Side-chain edits in a minibinder against a YbjN domain-containing protein

The target is a YbjN domain-containing protein from Alphaproteobacteria, or possibly one domain of it: MIANSAGKARRGADGAGRKGESDMAMGLVCRAAVKRARLVAAVALAAALCMAEARAQTAMLLDASDPERIAQLMQSRGFQAEVARDGRGDPLIRSAAEGIGFVIQFFGCRENANCRSIQYAVSFRMGKPPTLEAINQFNQTRTLGEASLTEAGLPRLTYFMTLEGGVSEANFLYAFQLWRSVLRAFVEHIGFRA

The starting design is an 87-residue minibinder: MSFDPDAGGIFYNMTPEHKEAVKKEVEKIRKEMKGSPPFKVEIIEYPGALAIIIKSKSKKVRREFLERVKKAMDRVDKEIKEKHKKQ

Folding the sequences together gives this model.
């Protein structure tokens, strides 16, 4: 602790001894300069605090640019979630729920990263697929997800959601709960048995 | 499970009928490739799923095997669909 005492020189001598208008002008300039410096420091501190708060709020949001964070959130709730790549090179999450494997696809990607949206997707390999009428009936009775038959006639269920702008973790987890609910309903509707 | 696109992986949401048909096709592919550089094929069965893994030092053998497996999956899908269409 070597005090560099630039003893800062009790500058105390500052105001002493001056008289008349010279003393008043010096006092006014010193007070104005101190007020301006304190104002600049206060503005700088407020800006730093605002930027720290904005960073914290952004860090709490999820979007499709961070598939690993999405997977970690799912894992923290006891679900499988493995980050992989699809045939285009875009991110993909492999997962399972209700004894059924599914994926989370990523869309709106630039250079296979910085994606904007996700889609839950599942298909089934079963002997007798549901009719198109049964698929249509399922869609008409549900507000979430889209059921279809692939070109090969395999039953498929998807649920698209944009994450552009970010969503809370609670919002994501509720959407995931809705996915699990509609997935269970679809499995029952098509009669898939593992 | 980590998925290696050059080594295979797990296929989910399959009925027992589909799993049995795919296992038969994979064994057929194994026999057809027997003149290739050395390789091993591992088939692991789970409820509703099938893991198909190839091990070989030859990238060409691994890619050929996986391509044949992909085509076999498509054939099995079509054959089983046709079988049940006549009901």
């Amino acid at each position: 602790m070597i005090a560099n005492s630039a003893g800062k020189a009790r500058r105390g001598a500052d105001g002493a001894g001056r008289k008349g208008e010279s003393d008043m002008a010096m006092g006014l300039v010193c007070r104005a300069a101190v007020k301006r410096a304190r104002l600049v420091a206060a503005v700088a501190l407020a800006a730093a605090l605002c930027m720290a708060e904005a960073r914290a709020q952004t860090a709490m949001l999820l979007d499709a640019s961070d598939p690993e964070r999405i997977a970690q959130l799912m894992q923290s709730r006891g679900f499988q979630a493995e980050v992989a790549r699809d045939g285009r090179g875009d991110p993909l999450i492999r997962s399972a729920a209700e004894g059924i494997g599914f994926v989370i696809q990523f869309f709106g990607c630039r250079e296979n990263a910085n994606c904007r949206s996700i889609q839950y997707a599942v298909s089934f390999r079963m002997g007798k697929p549901p009719t198109l009428e049964a698929i249509n009936q399922f869609n008409q009775t549900r507000t979430l997800g889209e059921a279809s038959l692939t070109e090969a006639g395999l039953p498929r269920l998807t649920y698209f959601m944009t994450l552009e702008g970010g969503v809370s973790e609670a919002n994501f987890l509720y959407a995931f709960q809705l996915w699990r609910s509609v997935l269970r309903a679809f499995v029952e509707h098509i009669g898939f048995r593992a | 499970m980590s998925f290696d696109p050059d080594a295979g992986g797990i296929f989910y949401n399959m009925t027992p009928e589909h799993k049995e048909a795919v296992k038969k096709e994979v064994e057929k592919i194994r026999k057809e490739m027997k003149g290739s550089p050395p390789f091993k094929v591992e088939i692991i069965e789970y409820p509703g799923a099938l893991a198909i893994i190839i091990k070989s030092k030859s990238k060409k053998v691994r890619r050929e095997f996986l391509e044949r497996v992909k085509k076999a999956m498509d054939r099995v899908d079509k054959e089983i669909k046709e079988k049940h269409k006549k009901q």

The site consists mostly of target strands and loops. Binder Tyr12 rests on target Gly101, and binder Asn13 hydrogen-bonds to the backbone of target Gly101 and Ser123. The binder's Asn13 and Thr15 also pair, main chain to main chain, with target Arg125. That arginine lies against binder Met14, His18 and Met73 and forms a salt bridge with binder Asp77.

All structures and binding effects described here are computed, and none is measured. Each design is made from and compared with the template, meaning the best design so far.

N13D, in the binder's first strand, is expected to hurt. Asn13 hydrogen-bonds to the target backbone and lies against target Phe124, whereas the aspartate design cannot be placed with confidence. Aspartate has nearly the same shape, but its charged side chain cannot donate a hydrogen bond, which may suit this backbone-lined spot poorly. The template stays.

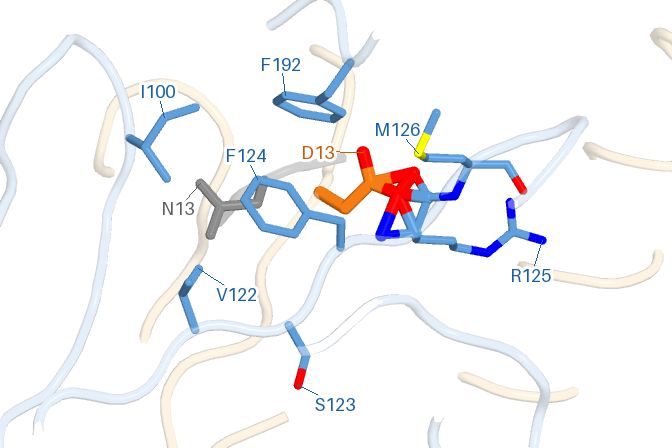
N13D beside target Ser123, Phe124 and Arg125, with the old side chain gray, the new one orange and target residues blue. Each close-up shows one of several predicted models, with close polar atoms joined by dashes; the text counts only contacts that most of the models share.

With T15S/K81V, the modelled interaction gets much stronger. In the loop after the first strand, Ser15 keeps the main-chain bond to target Arg125 but gives up threonine's packing against target Met126 and Phe192. In the second helix, Lys81 only grazes the target, while Val81 meets target Leu154. Binder Met73 leaves target Arg125. A compact nonpolar group plausibly suits the leucine better than lysine does, but neither edit is tested alone. Both enter the template.

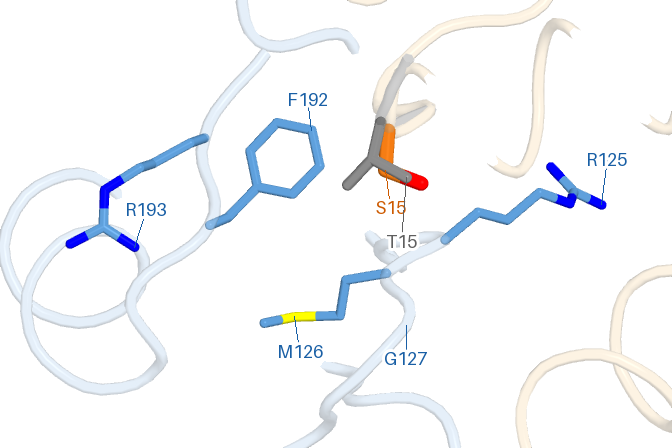
T15S near target Arg125, Met126 and Phe192.

G9E leaves the modelled interaction about the same. Gly9, in the first strand, has no lasting partner; Glu9 forms a salt bridge with target Arg94, and binder Met73 returns to target Arg125. The ion pair may do little more than repay the cost of taking both charges from water. The edit is not kept.

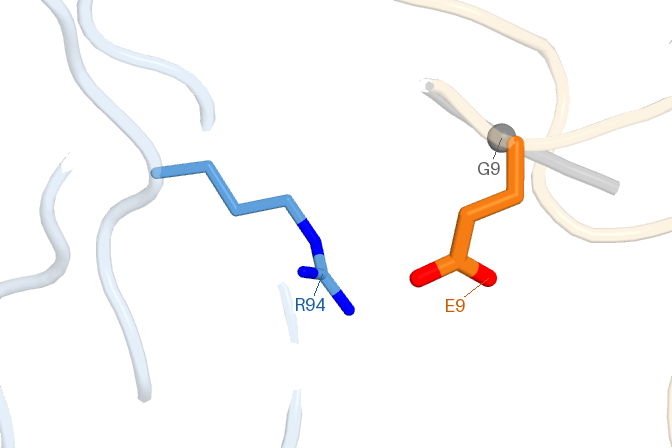
G9E with target Arg94.

D77W is inferior by the score. Asp77, in the second helix, touches target Leu154 and pairs with the charge of target Arg125. Tryptophan loses the salt bridge, keeps both neighbors and reaches target Pro129 and Gly153. The binder shifts, gaining contacts elsewhere but parting its Val81 from target Leu154. The large indole may fit only by disturbing the arrangement around it, and the template is unchanged.

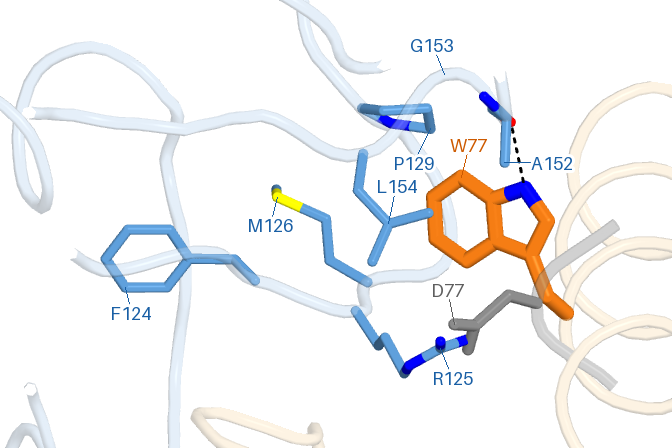
D77W among target Arg125, Pro129, Gly153 and Leu154.

M1L/Y12W/N13F is expected to hurt greatly, and no reliable pose emerges. In the template, Met1 has no steady contact, Tyr12 rests on target Gly101, and Asn13 bonds to the target backbone. Phenylalanine brings bulk to position 13 with no side-chain hydrogen bonding, a plausible cause that cannot be separated from the other edits. All are discarded.

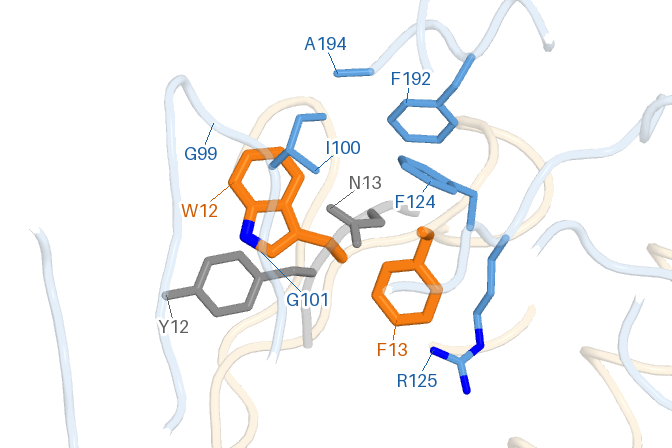
N13F and Y12W, laid onto the earlier pose, near target Gly101, Phe124 and Arg125.

G9E/H18N/D77Y is superior by the score. Tyr77 gives up aspartate's salt bridge, but lies against target Arg125, Met126, Gly153 and Leu154 and hydrogen-bonds to the backbone of that methionine and glycine. Binder Asp74 takes over the bridge to target Arg125, binder Met73 rejoins the arginine, and binder Val81 leaves target Leu154. In the first helix, Asn18 keeps histidine's contact with target Arg125 but not with Met126. Glu9 finds no steady partner here. Tyrosine's blend of packing and polar bonding seems the likeliest contributor, though the gain belongs to the set, which becomes the template.

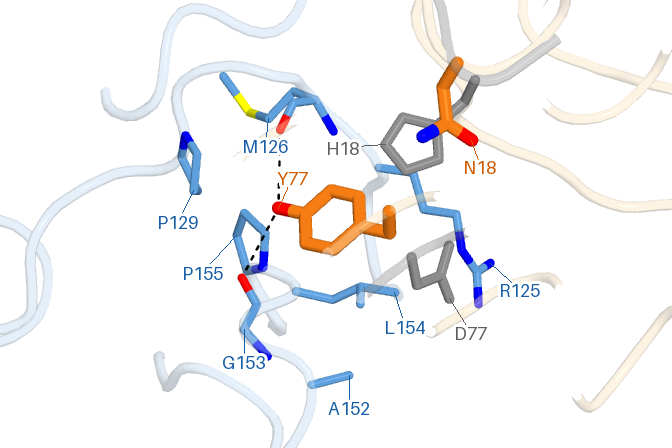
D77Y and H18N with target Arg125, Met126, Gly153 and Leu154.

After N18F/G48E, the modelled interaction gets much weaker. Phe18 touches target Arg125, as asparagine does. Loop residue Gly48 merely brushes target Ala194, while Glu48 reaches target Phe192 and forms a salt bridge with target Arg193. Meanwhile binder Pro16 loses target Ala194, and binder Lys78 loses target Ala152. A bulky ring at 18 or the loss of a flexible glycine may outweigh the new ion pair. Neither edit is kept.

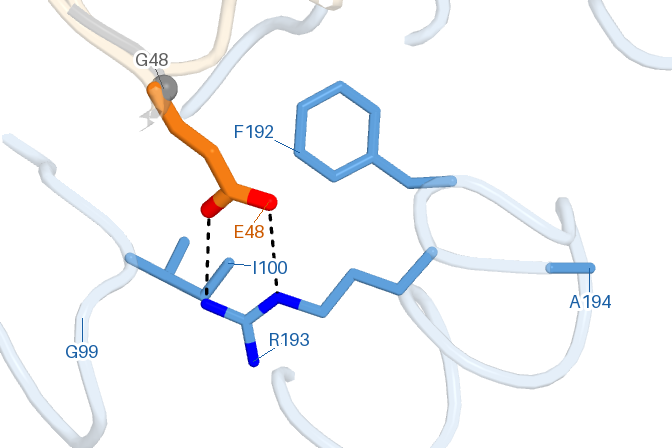
G48E near target Phe192, Arg193 and Ala194.

Y77F is expected to hurt. The ring still meets target Arg125, Gly153 and Leu154, but the hydrogen bonds to the backbone of target Met126 and Gly153 vanish, along with the packing on that methionine. Because only a hydroxyl is removed, the comparison suggests that tyrosine's polar tip adds something its ring cannot supply. Tyr77 stays.

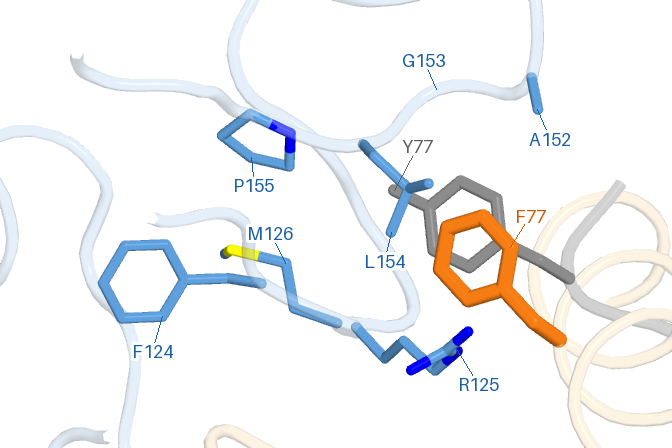
Y77F among target Arg125, Met126, Gly153 and Leu154.

Y12Q/M14Q makes the modelled interaction weaker. In the first strand, Gln12 keeps tyrosine's contact with target Gly101, and Gln14 settles against target Arg125, which Met14 only skims. Elsewhere, binder Asn18 loses that arginine and binder Lys78 loses target Ala152. Flexible polar side chains may support this region less well than the more hydrophobic originals, which remain in the template.

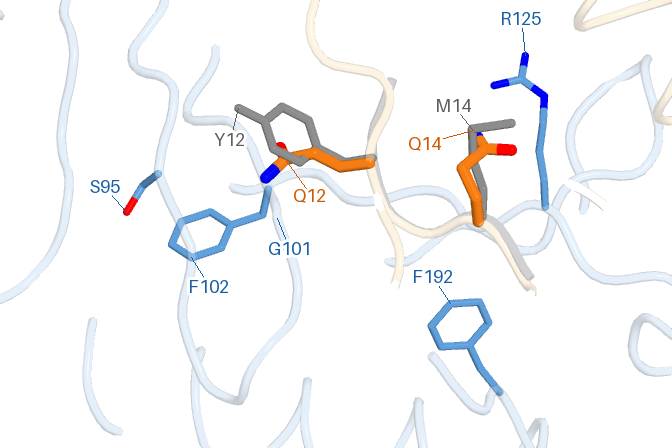
M14Q and Y12Q near target Gly101 and Arg125.

Y12N/P47A/Y77R is far inferior by the score and yields no trustworthy placement. In the template, Tyr12 meets target Gly101, loop residue Pro47 hardly reaches target Ala194, and Tyr77 both packs and hydrogen-bonds. Arginine at 77 would remove the ring and set a positive charge beside target Arg125, although the other edits may share the blame. The set is dropped.

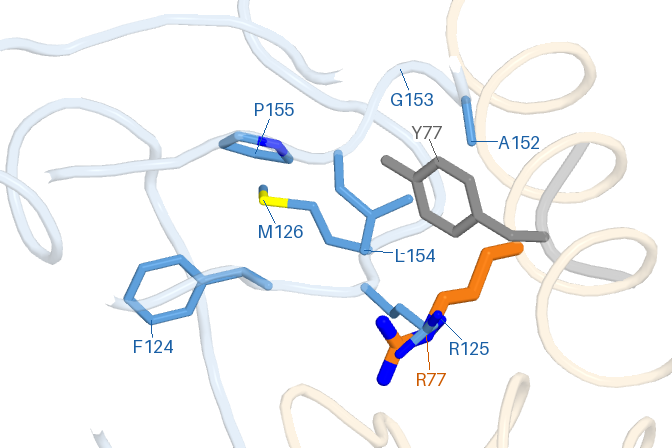
Y77R, laid onto the earlier pose, near target Arg125, Met126 and Leu154.

N13R/D74N is expected to hurt severely, and its pose is likewise uncertain. A long cation replaces the compact Asn13 next to the target backbone, while the second helix loses the charge with which Asp74 pairs with target Arg125. Either change could disfavor a site built around an arginine, and neither is carried forward.

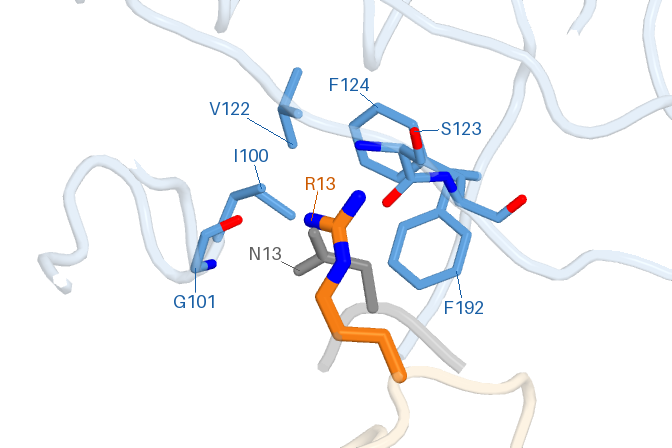
N13R, laid onto the earlier pose, near target Gly101, Ser123 and Phe124.

G8W is expected to help. Gly8 has no steady contact, but tryptophan extends from the first strand over target Arg85, Asp86, Gly87 and Gly89. Glycines leave backbone exposed, which probably offers a good bed for a flat ring. The pose shifts, bringing binder Phe3 onto target Val83 and Arg85, and binder Glu9 onto target Ala84. In exchange, binder Tyr12 leaves target Gly101, and the side chains of binder Asn13 and Tyr77 lose their bonds to target Ser123 and Met126, respectively. This design becomes the template.

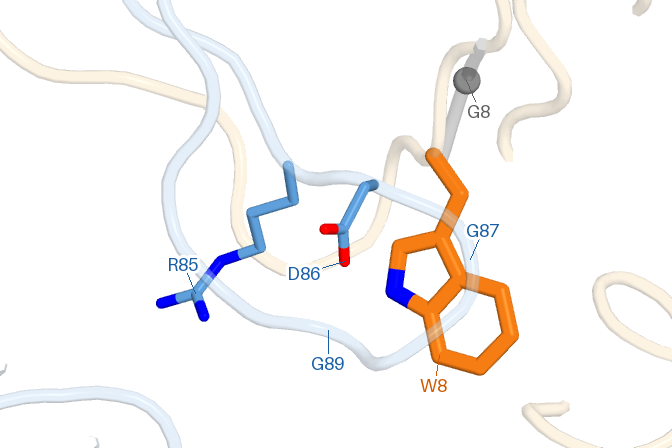
G8W with target Arg85, Asp86, Gly87 and Gly89, the old binder laid onto the new pose.

N13S comes out about level by the score. Serine reproduces asparagine's hydrogen bond to the backbone of target Gly101, its main-chain pairing with target Ser123 and Arg125, and its packing against target Phe124 and Phe192. Binder Tyr12 also gains contact with target Arg125. The position appears to need a small, neutral hydrogen-bond donor more than asparagine in particular. The template keeps Asn13.

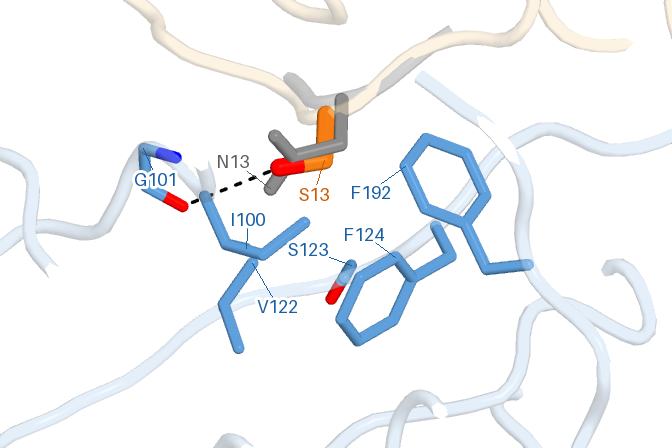
N13S among target Gly101, Ser123, Phe124 and Phe192.

With P5I/F11K/I44V, the modelled interaction gets far weaker. Phe11, in the first strand, lies across target Arg94, Gly101, Phe102 and Val103, and lysine holds none of them. Pro5 and Ile44 have only glancing contacts with target Arg85 and Arg94, respectively, and their replacements have no steady ones. Binder Phe3 and Trp8 also come away from target Arg85. Trading a ring for a cation beside target Arg94 is the most plausible cause, though it is not isolated. The template stands.

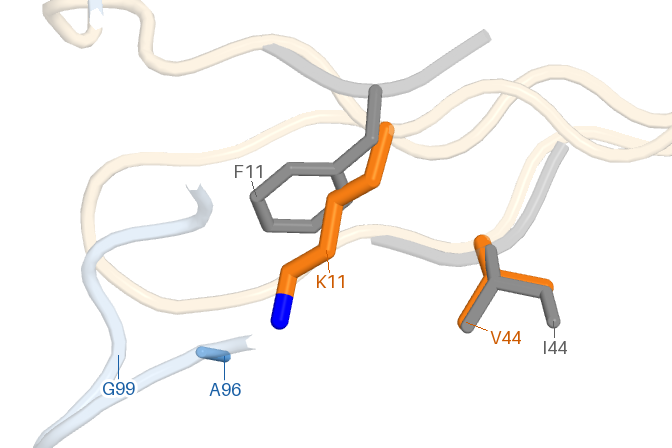
F11K and I44V near target Ala96 and Gly99, the old binder laid onto the new pose.

F11M is expected to hurt greatly. Methionine touches the same target residues as phenylalanine, so its own contacts do not explain the drop. Along the strand, however, binder Tyr12 trades target Ser123 for Arg125, and binder Asn13 loses its main-chain bond to that serine and its contact with target Phe192. The rigid ring may seat the strand in a way that a flexible hydrophobic chain cannot. Phe11 is retained.

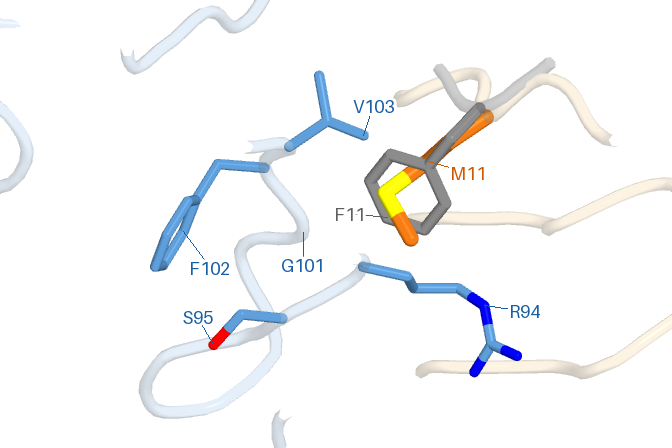
F11M with target Arg94, Gly101, Phe102 and Val103.

A7W/N18Y is much inferior by the score, with no dependable pose. Ala7, in the first strand, scarcely meets target Arg85, while Asn18 lies against target Arg125 and hydrogen-bonds to its backbone. Either large ring could crowd the interface. Both phenylalanine and tyrosine at 18 thus accompany large predicted losses, though neither is tested alone. The edits are set aside.

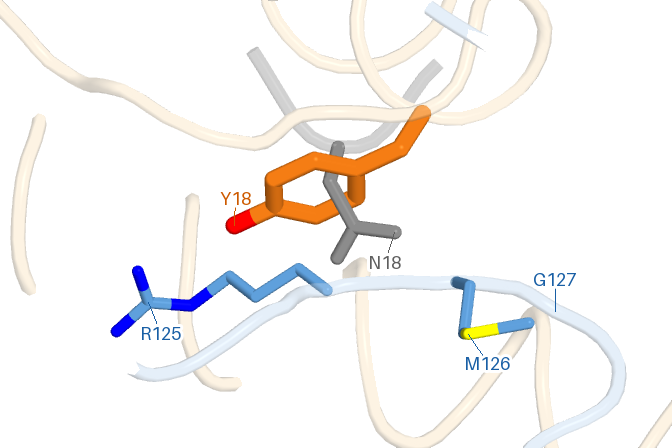
N18Y near target Arg125, Met126 and Gly127.

I44M/D74E weakens the modelled interaction. Met44, in the second strand, makes fuller contact with target Arg94 than isoleucine does. Glu74, however, keeps only faint contact with target Arg125 and Ala152, where aspartate has a salt bridge and packing. The charge is unchanged, so side-chain length may matter at 74, though an effect of Met44 cannot be excluded. Neither edit is adopted.

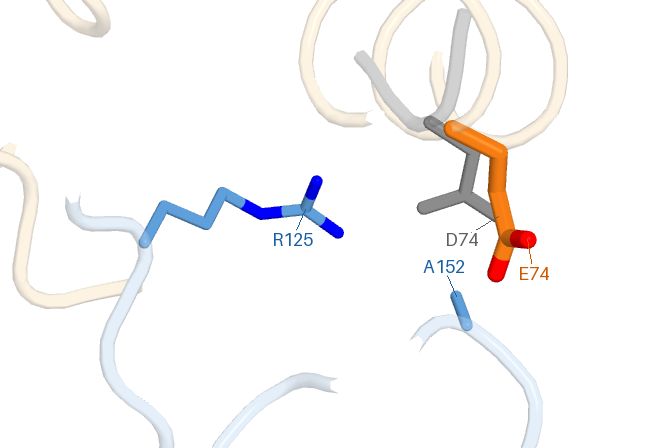
D74E beside target Arg125 and Ala152.

M1K/Y12I/I80H is expected to hurt badly. Lys1 loses methionine's contact with target Glu68, and Ile12 meets target Arg125 in place of tyrosine's partners, target Ser123 and Leu154. In the second helix, His80 rests on target Gly127, which isoleucine only grazes. Binder Tyr77 regains its bond to target Met126, but binder Asn18, Asp74 and Tyr77 each lose some packing. Removing the ring at 12 may unsettle these neighbors, although the edits cannot be judged separately. The template is unchanged.

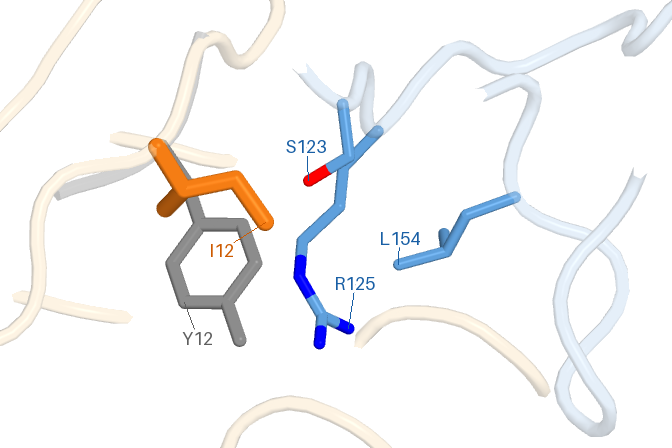
Y12I with target Ser123, Arg125 and Leu154.

The best design carries G8W/G9E/T15S/H18N/D77Y/K81V. It is far superior to the start by the score, and its interface is predicted with confidence.

Its sequence is: MSFDPDAWEIFYNMSPENKEAVKKEVEKIRKEMKGSPPFKVEIIEYPGALAIIIKSKSKKVRREFLERVKKAMDRVYKEIVEKHKKQ

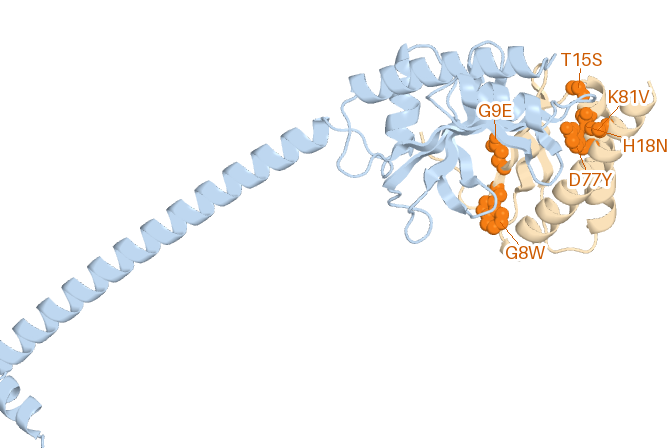
The whole final complex, with the target pale blue, the binder pale orange and side chains that differ from the start as orange spheres.

The predictions favor a binder whose first strand and following loop pair with the target backbone at Arg85, Ser123 and Arg125. Along that strand they prefer tryptophan at 8 over the target's glycine-containing loop, phenylalanine at 11 beside target Arg94, and a small neutral donor, asparagine or serine, at 13. In the binder's second helix they favor tyrosine at 77, offering both a ring and a hydroxyl. Combined edits give less direct support to a short acid at binder position 74, facing target Arg125, and to binder Tyr12, Ser15, Asn18 and Val81.

The predictions disfavor charge or bulk at binder position 13, a flexible chain at 11, and tryptophan or phenylalanine at 77. Arginine at 77 and large rings at 18 are suspect too. An added salt bridge does not by itself ensure a predicted gain; this target appears to reward well-fitted rings and hydrogen bonds to its backbone.